User: The target is QueH, an epoxyqueuosine reductase from Termititenax, and the binder is an antibody Fv. Where do they meet?

Target: MKSEKLLLHVCCAPCASAVVEKLNADYQLTLLYCNPNIQPEAEYFRRRESVQKLAERYALDLLTPRYAPEPWQAAVQQYAAEPEGGRRCELCFAYRLAWTAEQARDGYAGFATTLSISPHKNLAQINRAGQSAAQKYGGKYWAFDFRSLYQRSVSLAKELGLYRQKYCGCVYGQI

Starting design: VH: EVQLVESGGGLVQPGGSLRLSCAASGFTFSRYSMHWVRQAPGKGLEWVGWIDPFNGDTDYADSVKGRFTISADTSKNTAYLQMNSLRAEDTAVYYCARFGVGLRYWGQGTLVTVSS VL: DIQMTQSPSSLSASVGDRVTITCRASQDISSLLAWYQQKPGKAPKLLIYSASTLASGVPSRFSGSGSGTDFTLTISSLQPEDFATYYCQQTYGNVYTFGQGTKVEIK

The predicted pose of the binder on its target:
Amino acid sequence: MKSEKLLLHVCCAPCASAVVEKLNADYQLTLLYCNPNIQPEAEYFRRRESVQKLAERYALDLLTPRYAPEPWQAAVQQYAAEPEGGRRCELCFAYRLAWTAEQARDGYAGFATTLSISPHKNLAQINRAGQSAAQKYGGKYWAFDFRSLYQRSVSLAKELGLYRQKYCGCVYGQI
Amino acid sequence: EVQLVESGGGLVQPGGSLRLSCAASGFTFSRYSMHWVRQAPGKGLEWVGWIDPFNGDTDYADSVKGRFTISADTSKNTAYLQMNSLRAEDTAVYYCARFGVGLRYWGQGTLVTVSS
Amino acid sequence: DIQMTQSPSSLSASVGDRVTITCRASQDISSLLAWYQQKPGKAPKLLIYSASTLASGVPSRFSGSGSGTDFTLTISSLQPEDFATYYCQQTYGNVYTFGQGTKVEIK
């Protein structure tokens, strides 16, 4: 029996596949695709298309805010020269999770993110961003650690025919 | 600067095996997919396959699936193409390339000749 | 696999000519198409990605257009260094495919 509504920020369809498989039995999931960091625009929509395919497979609602990379860029550009994993990445997580928390404040018990699956990303930065967003908008950030699901997400994405990304997508990581 | 250097090409008999290497430098190896592309003499480009060096995920063209295996060693910043059951039509210059928004960085290629 | 068909297979042109090369995908690939230039004995060079975005360092006389299944590479005023073979590549799928190539020769 599913007890609570959870808004799940989705960074990509492969990452979300294993997280949805794990959580869908226990929660009423709604997916949110909010990733203004992804460029070029065609890649953003290609990744969103794959998330929509995943949502349809599980009969889940998917929220797709308008693609608006300019406000995101303004929020992070002062740290454009920072290395990956530095202040720019922390602000990027904060931007995306603040948006998620704002959407979750009405009608959801809390929110989480598939960012927590990636061994490439700093989990402590992600969790700080989630907790800060929860404090700002009220609500509960579920600080899951999905890293044990990472290999399952790789195999499941292949099994389901989901689009598998060939680069991280962040414009500041293109060197 | 980003550099990719292929090695391991040479002459091999049909049915034989050969392993190519692609040594990478100038970028964080685990963050970009590595691709193999080949070109037979006088012919066009043929995409062979890719690997995600971090998680080992791969995909292959139908023409090589089951015979070729792509691997990577992140400690050596090197991708590999293991070619088995080689055929005359596998004769080509083999390039490695790094994907970003397209195949932006290429090696200079290594020649594989499959002949008796 | 998604098939990519280029036309023409070759063409002859003079310096200063406008050259147009087309590429057709066997299915909708959105705008996820790249163009490459290759000179004899050299590795290919990325010209355009996402159908129309010029890669860094590529001269502005190169342009790309199209979405869905039909794509075009245009060289507005052909230069001596542009005599080469040009390839399209779809980057939409999990496996990639190149077109057959278009050789641009000096008239």
């Amino acid at each position: 029996m599913k007890s609570e509504k959870l808004l799940l920020h989705v960074c990509c369809a492969p990452c979300a596949s294993a997280v949805v498989e794990k959580l869908n039995a226990d929660y009423q999931l709604t997916l949110l695709y909010c990733n203004p960091n992804i460029q070029p625009e065609a890649e953003y929509f290609r990744r969103r298309e794959s998330v929509q395919k995943l949502a349809e497979r599980y009969a889940l609602d998917l929220l797709t805010p308008r693609y608006a990379p300019e406000p995101w860029q303004a929020a992070v550009q002062q740290y454009a020269a920072e290395p990956e994993g530095g202040r720019r990445c922390e602000l990027c997580f904060a931007y995306r999770l603040a948006w998620t928390a704002e959407q979750a404040r009405d009608g959801y018990a809390g929110f989480a993110t598939t960012l927590s699956i990636s061994p490439h990303k700093n989990l402590a930065q992600i969790n700080r961003a989630g907790q800060s967003a929860a404090q700002k908008y009220g609500g509960k950030y579920w600080a899951f650690d999905f890293r044990s699901l990472y290999q399952r997400s790789v195999s499941l994405a292949k099994e389901l025919g989901l689009y598998r990304q060939k680069y991280c997508g962040c414009v500041y990581g293109q060197i | 600067e980003v550099q990719l250097v292929e090695s391991g090409g040479g002459l091999v008999q049909p049915g034989g095996s050969l392993r190519l290497s692609c040594a990478a430098s100038g970028f964080t190896f685990s963050r970009y997919s590595m691709h193999w592309v080949r070109q037979a003499p006088g012919k066009g480009l043929e995409w062979v396959g890719w690997i995600d060096p971090f998680n080992g995920d791969t995909d292959y063209a139908d023409s090589v699936k089951g015979r070729f295996t792509i691997s990577a060693d992140t400690s050596k910043n090197t991708a590999y193409l293991q070619m088995n059951s080689l055929r005359a039509e596998d004769t080509a210059v083999y390039y490695c390339a790094r994907f970003g928004v397209g195949l932006r960085y290429w090696g200079q290629g290594t020649l594989v000749t499959v002949s008796s | 696999d998604i098939q990519m068909t280029q036309s023409p297979s070759s063409l002859s042109a003079s310096v200063g000519d406008r050259v147009t090369i087309t590429c057709r995908a066997s299915q909708d690939i959105s705008s996820l198409l790249a163009w490459y230039q290759q000179k004899p004995g050299k590795a290919p060079k990325l010209l355009i990605y996402s159908a129309s975005t010029l890669a860094s360092g590529v001269p502005s006389r190169f342009s790309g257009s199209g979405s869905g299944t039909d794509f075009t590479l245009t060289i507005s005023s052909l230069q001596p260094e542009d005599f080469a073979t040009y390839y399209c590549q779809q980057t939409y799928g999990n496996v990639y495919t190149f077109g057959q190539g278009t050789k641009v020769e000096i008239k």

Expert: The site includes target helix residues Arg46, Glu49, Tyr150 and Lys158, and a loop carrying Arg164, Lys166 and Tyr167. All structures and binding effects here are predictions, so experiments might show otherwise. Numbering runs sequentially along each chain, not by an antibody scheme. Each round edits the parent sequence, the best design so far.

User: Heavy-chain Phe99 rests against target Lys166 and Tyr167. Light-chain Asn94 hydrogen-bonds to target Lys166 and the backbone of Leu162 and Arg164. Is the Phe99→Glu/Asn94→Ser variant expected to bind less well than the parent sequence?

Expert: Yes, much weaker binding is predicted, and no reliable pose emerges. Losing the aromatic packing or the amide's hydrogen bonds could each be responsible.

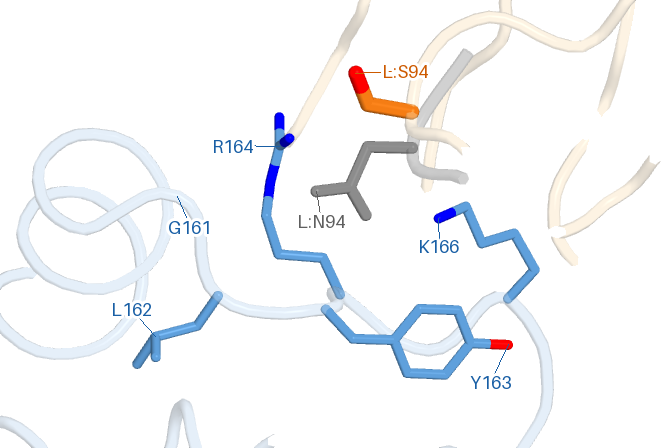
Light-chain Asn94→Ser is overlaid on the earlier pose near target Leu162, Arg164 and Lys166, with the old side chain gray, the new one orange and target residues blue. Only one of the repeated predictions is pictured each time, with dashes for its possible hydrogen bonds; the description keeps to bonds found in a majority of the models.

User: Heavy-chain Ser30 grazes target His120, and light-chain Gly93 brushes target Tyr163 and Lys166. Does Ser30→Arg/Gly93→Pro undermine what the parent sequence does well?

Expert: Yes, it is predicted to undermine it severely. The variant cannot be placed with confidence. Arginine may crowd the interface, or proline may distort the light-chain loop.

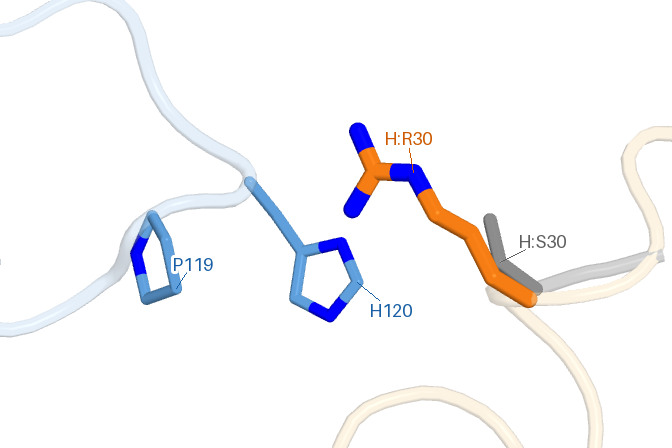
Heavy-chain Ser30→Arg is overlaid on the earlier pose beside target Pro119 and His120.

User: Light-chain Tyr92 lies against target Arg46, bonds to it through its own backbone, and hydrogen-bonds to target Glu49. Is the Tyr92→Phe variant modelled as a stronger binder?

Expert: No, it is predicted to be weaker. Phenylalanine keeps the Arg46 contacts but loses the bond to Glu49, suggesting that the tyrosine hydroxyl matters.

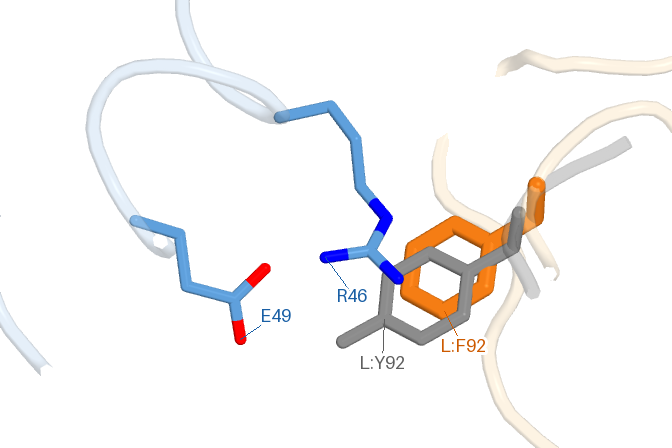
Light-chain Tyr92→Phe is shown with target Arg46 and Glu49.

User: Heavy-chain Asn55 hydrogen-bonds to target Tyr150 and sits against it and Val154. Asn55→Asp: keep or toss, binding-wise?

Expert: Keep; predicted binding improves, and this becomes the parent sequence. Aspartate retains the Tyr150 contacts, though not the Val154 packing. Its charge may strengthen the hydrogen bond and suit a patch bearing target Lys158 and Arg164.

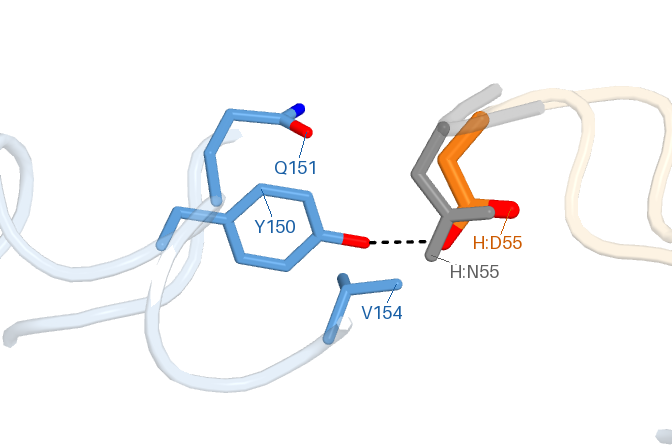
Heavy-chain Asn55→Asp is shown with target Tyr150, Gln151 and Val154.

User: Heavy-chain Arg31 leans on target Glu84 and forms a salt bridge with it. Does Arg31→Tyr raise, lower or preserve computed binding?

Expert: It lowers predicted binding sharply. Tyrosine packs against target Glu84 and His120, but that apparently cannot replace the charge pairing.

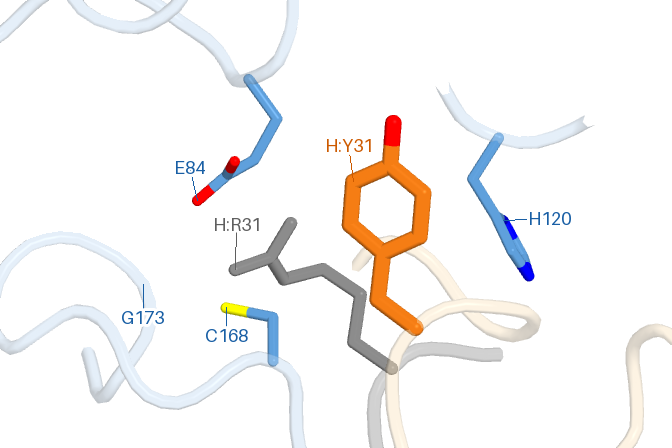
Heavy-chain Arg31→Tyr is shown with target Glu84 and His120.

User: Light-chain Gly93 now bonds through its backbone to target Lys166, while light-chain Asn94 holds target Leu162, Arg164 and Lys166. Does Gly93→Tyr/Asn94→Ala retain less predicted affinity?

Expert: Yes, it is expected to retain far less, with no dependable pose. Tyrosine may not fit where glycine does, and alanine lacks a hydrogen-bonding side chain.

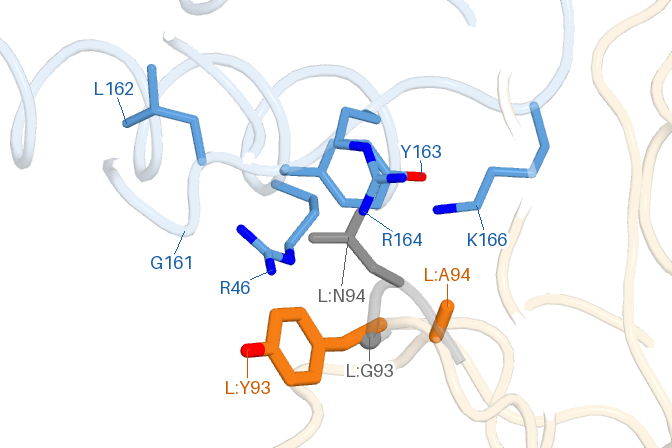
Light-chain Gly93→Tyr/Asn94→Ala is overlaid on the earlier pose near target Arg46, Leu162, Arg164 and Lys166.

User: Heavy-chain Phe99 contacts target Lys166 and Tyr167. Is weaker binding expected from Phe99→Trp?

Expert: Yes, weaker binding is predicted. Tryptophan keeps both partners, heavy-chain Val101 reaches target Gln174, and light-chain Tyr96 bonds to target Lys166. However, heavy-chain Ser33 loses a hydrogen bond to that lysine's backbone, so the larger ring may displace its neighbours.

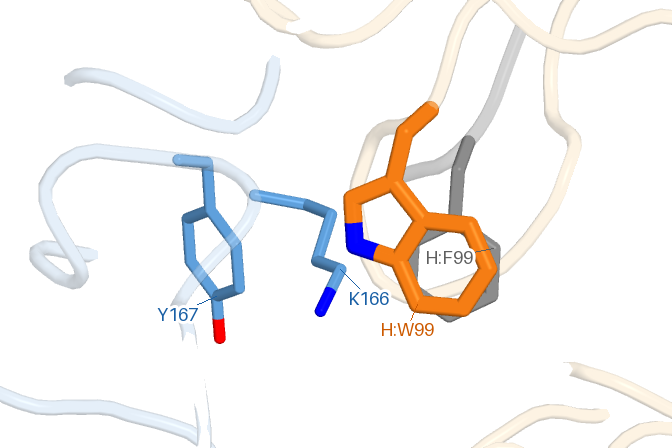
Heavy-chain Phe99→Trp is shown with target Lys166 and Tyr167.

User: Light-chain Ser31 only skims target Ala42. Does Ser31→Tyr undermine the parent sequence's modelled binding?

Expert: Yes, predicted binding suffers greatly. Tyrosine also just skims Ala42, so the contacts do not explain the drop.

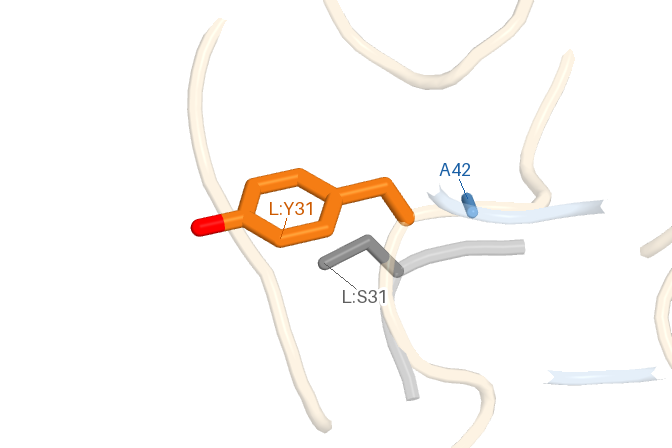
Light-chain Ser31→Tyr is shown with target Ala42.

User: Light-chain Tyr92 packs and hydrogen-bonds with target Arg46 and Glu49. Is the Tyr92→Lys variant predicted to be a stronger binder?

Expert: No, it is modelled as far weaker, and its placement is uncertain. Lysine could in principle pair with Glu49, but it gives up the ring and may be repelled by Arg46.

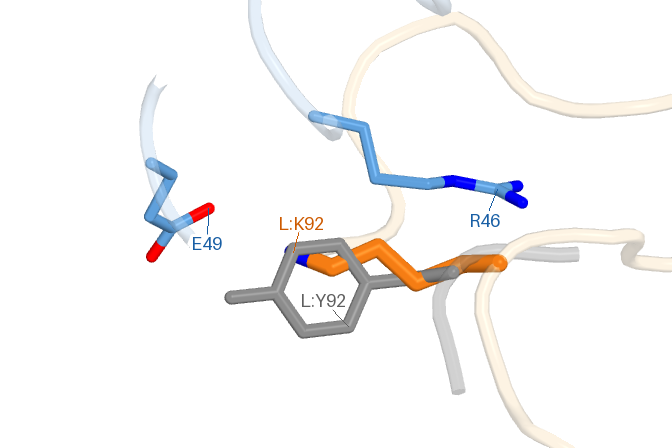
Light-chain Tyr92→Lys is shown with target Arg46 and Glu49.

User: Heavy-chain Gly100 hardly reaches target Tyr167, and light-chain Ser30 has no consistent partner. Gly100→Asn/Ser30→Tyr: keep or toss?

Expert: Keep; computed binding improves, and both edits join the parent sequence. Asn100 meets target Gln174 and hydrogen-bonds to the Ile175 backbone. Tyr30 lies against target Phe45 and Arg46 and bonds to Glu49.

Elsewhere, heavy-chain Asp55 gains packing with target Val154. Heavy-chain Tyr32 loses its bond to target Gly173, and light-chain Asn94 loses its packing with target Arg164 and its bond to Lys166. The new contacts probably outweigh these losses, though neither edit can be credited alone.

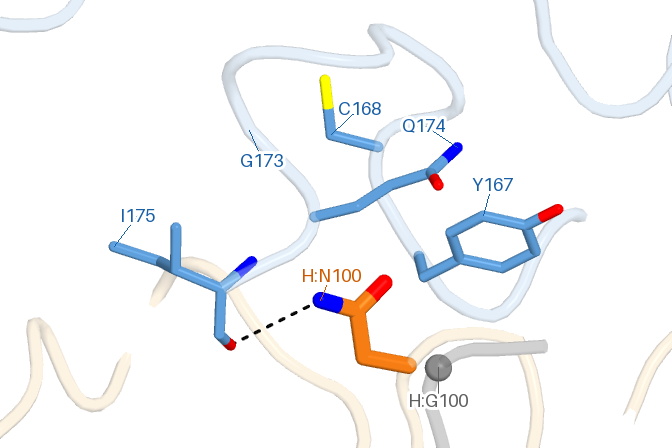
Heavy-chain Gly100→Asn is shown with target Tyr167, Gln174 and Ile175.

User: Heavy-chain Asp57 touches target Val154 and forms salt bridges with Lys158 and Arg164. Light-chain Tyr92 still engages target Arg46 and Glu49. Does Asp57→Trp/Tyr92→Trp raise, lower or preserve computed binding?

Expert: It lowers predicted binding. Trp57 covers target Val154, Ala157, Lys158 and Arg164 without the salt bridges, while Trp92 keeps Arg46 but loses Glu49. Target Arg164 trades heavy-chain Thr58 and Asp59 for heavy-chain Asp52 and Asp55, and light-chain Tyr30 leaves target Phe45. Extra bulk seems a poor substitute for the original polar contacts.

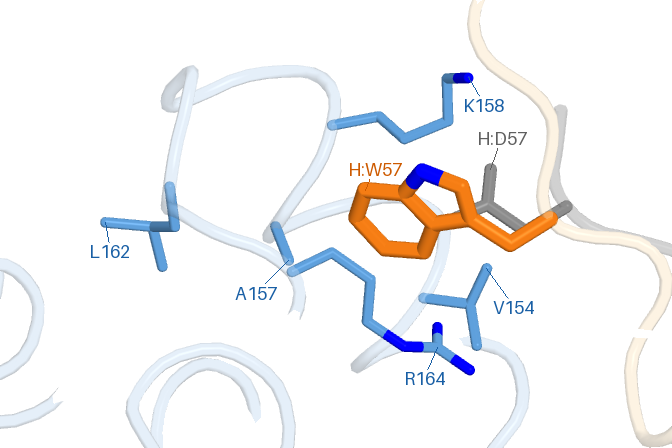
Heavy-chain Asp57→Trp is shown with target Val154, Ala157, Lys158 and Arg164.

User: Heavy-chain Phe54 nestles against target Pro119, His120 and Tyr150, and light-chain Tyr92 spans target Arg46 and Glu49. Does Phe54→Met/Tyr92→Glu retain less modelled affinity?

Expert: Yes, far less is predicted, and no trustworthy pose results. Methionine may fill the ring's space poorly, or glutamate may be repelled by Glu49.

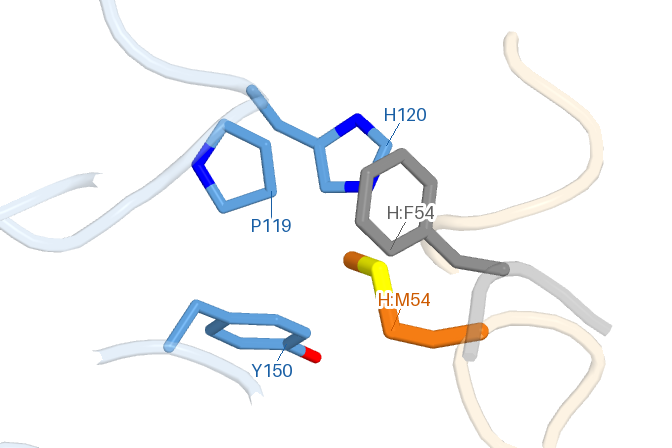
Heavy-chain Phe54→Met is shown with target Pro119, His120 and Tyr150.

User: Heavy-chain Asn100 contacts target Gln174 and Ile175, and light-chain Asn94 bonds to the target backbone at Leu162 and Arg164. Is the Asn100→Gly/Asn94→Val variant expected to bind less well?

Expert: Yes, much weaker binding is predicted, with the pose unresolved. Neither replacement offers side-chain hydrogen bonds, which plausibly loosens the hold on the target's backbone.

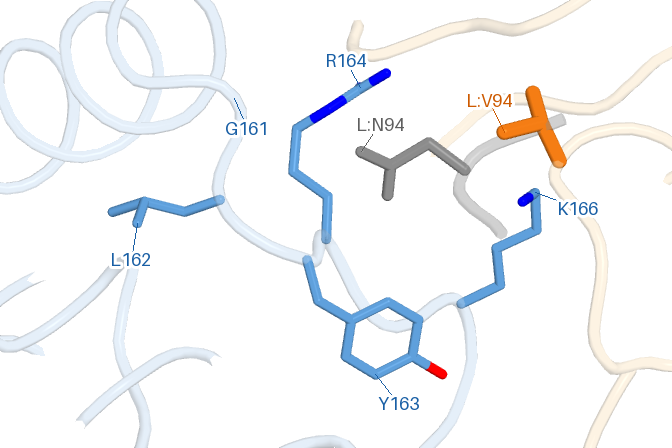
Light-chain Asn94→Val is shown with target Leu162, Arg164 and Lys166.

User: Heavy-chain Arg31 and Asp59 form salt bridges with target Glu84 and Arg164, respectively. Does Arg31→Leu/Asp59→Tyr undermine what the parent sequence does well?

Expert: Yes, it is expected to. Leu31 merely grazes target His120, and Tyr59 rests on target Lys158 and Arg164. Heavy-chain Asp52 pairs with Arg164 and heavy-chain Tyr32 regains target Gly173, but heavy-chain Asp55 and Thr58 release target Val154 and Arg164, respectively. The rearrangement probably fails to repay the lost salt bridges.

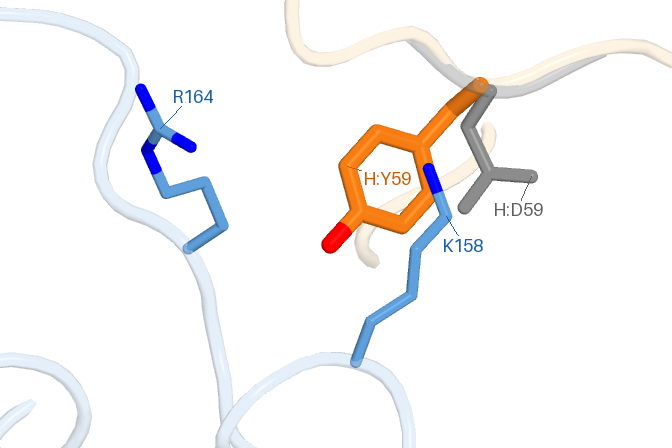
Heavy-chain Asp59→Tyr is shown with target Lys158 and Arg164.

User: Heavy-chain Tyr32 lightly touches target Gly173 and Ile175, and light-chain Leu32 sits against target Ala42 and Arg46. Is the Tyr32→Asn/Leu32→Ile variant modelled as a stronger binder?

Expert: No, it is predicted to be far weaker. Asn32 meets target Tyr167, Ile32 keeps leucine's partners, and light-chain Asn94 regains target Lys166. Yet heavy-chain Phe54 loses target Pro119 and Tyr150, and light-chain Tyr30 loses target Phe45, suggesting a wider shift that spoils aromatic packing.

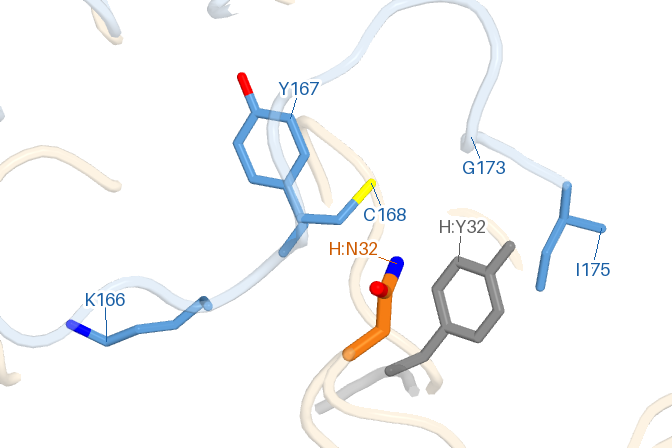
Heavy-chain Tyr32→Asn is shown with target Tyr167, Gly173 and Ile175.

User: Which design is best overall?

Expert: It is the one carrying heavy-chain Asn55→Asp/Gly100→Asn and light-chain Ser30→Tyr. It is predicted to bind far better than the starting design, with moderate confidence in its interface.

Final design: VH: EVQLVESGGGLVQPGGSLRLSCAASGFTFSRYSMHWVRQAPGKGLEWVGWIDPFDGDTDYADSVKGRFTISADTSKNTAYLQMNSLRAEDTAVYYCARFNVGLRYWGQGTLVTVSS VL: DIQMTQSPSSLSASVGDRVTITCRASQDIYSLLAWYQQKPGKAPKLLIYSASTLASGVPSRFSGSGSGTDFTLTISSLQPEDFATYYCQQTYGNVYTFGQGTKVEIK

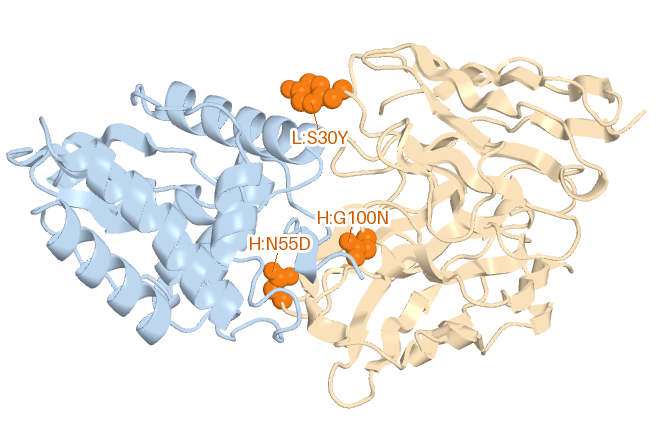
The final complex shows the target in pale blue and the binder in pale orange, with side chains that differ from the start as orange spheres.

User: What does this target want from a binder?

Expert: The predictions favor matched charges: heavy-chain Arg31 opposite target Glu84, and heavy-chain aspartates at 55, 57 and 59 around target Tyr150, Lys158 and Arg164. They favor light-chain tyrosines at 92 and probably 30, offering rings to target Arg46 and hydroxyls to Glu49. Heavy-chain Phe54 and Phe99 supply aromatic packing, while the untested heavy-chain Ser33 and Trp50 help hold target Lys166. Asparagines at heavy-chain 100 and light-chain 94 suit the target's backbone, though that evidence comes from paired edits.

The predictions argue against trading salt bridges for bulk, replacing light-chain Tyr92, or putting tryptophan at heavy-chain 99. Even lightly engaged positions call for care with large or rigid side chains, notably light-chain Ser31 and possibly Gly93.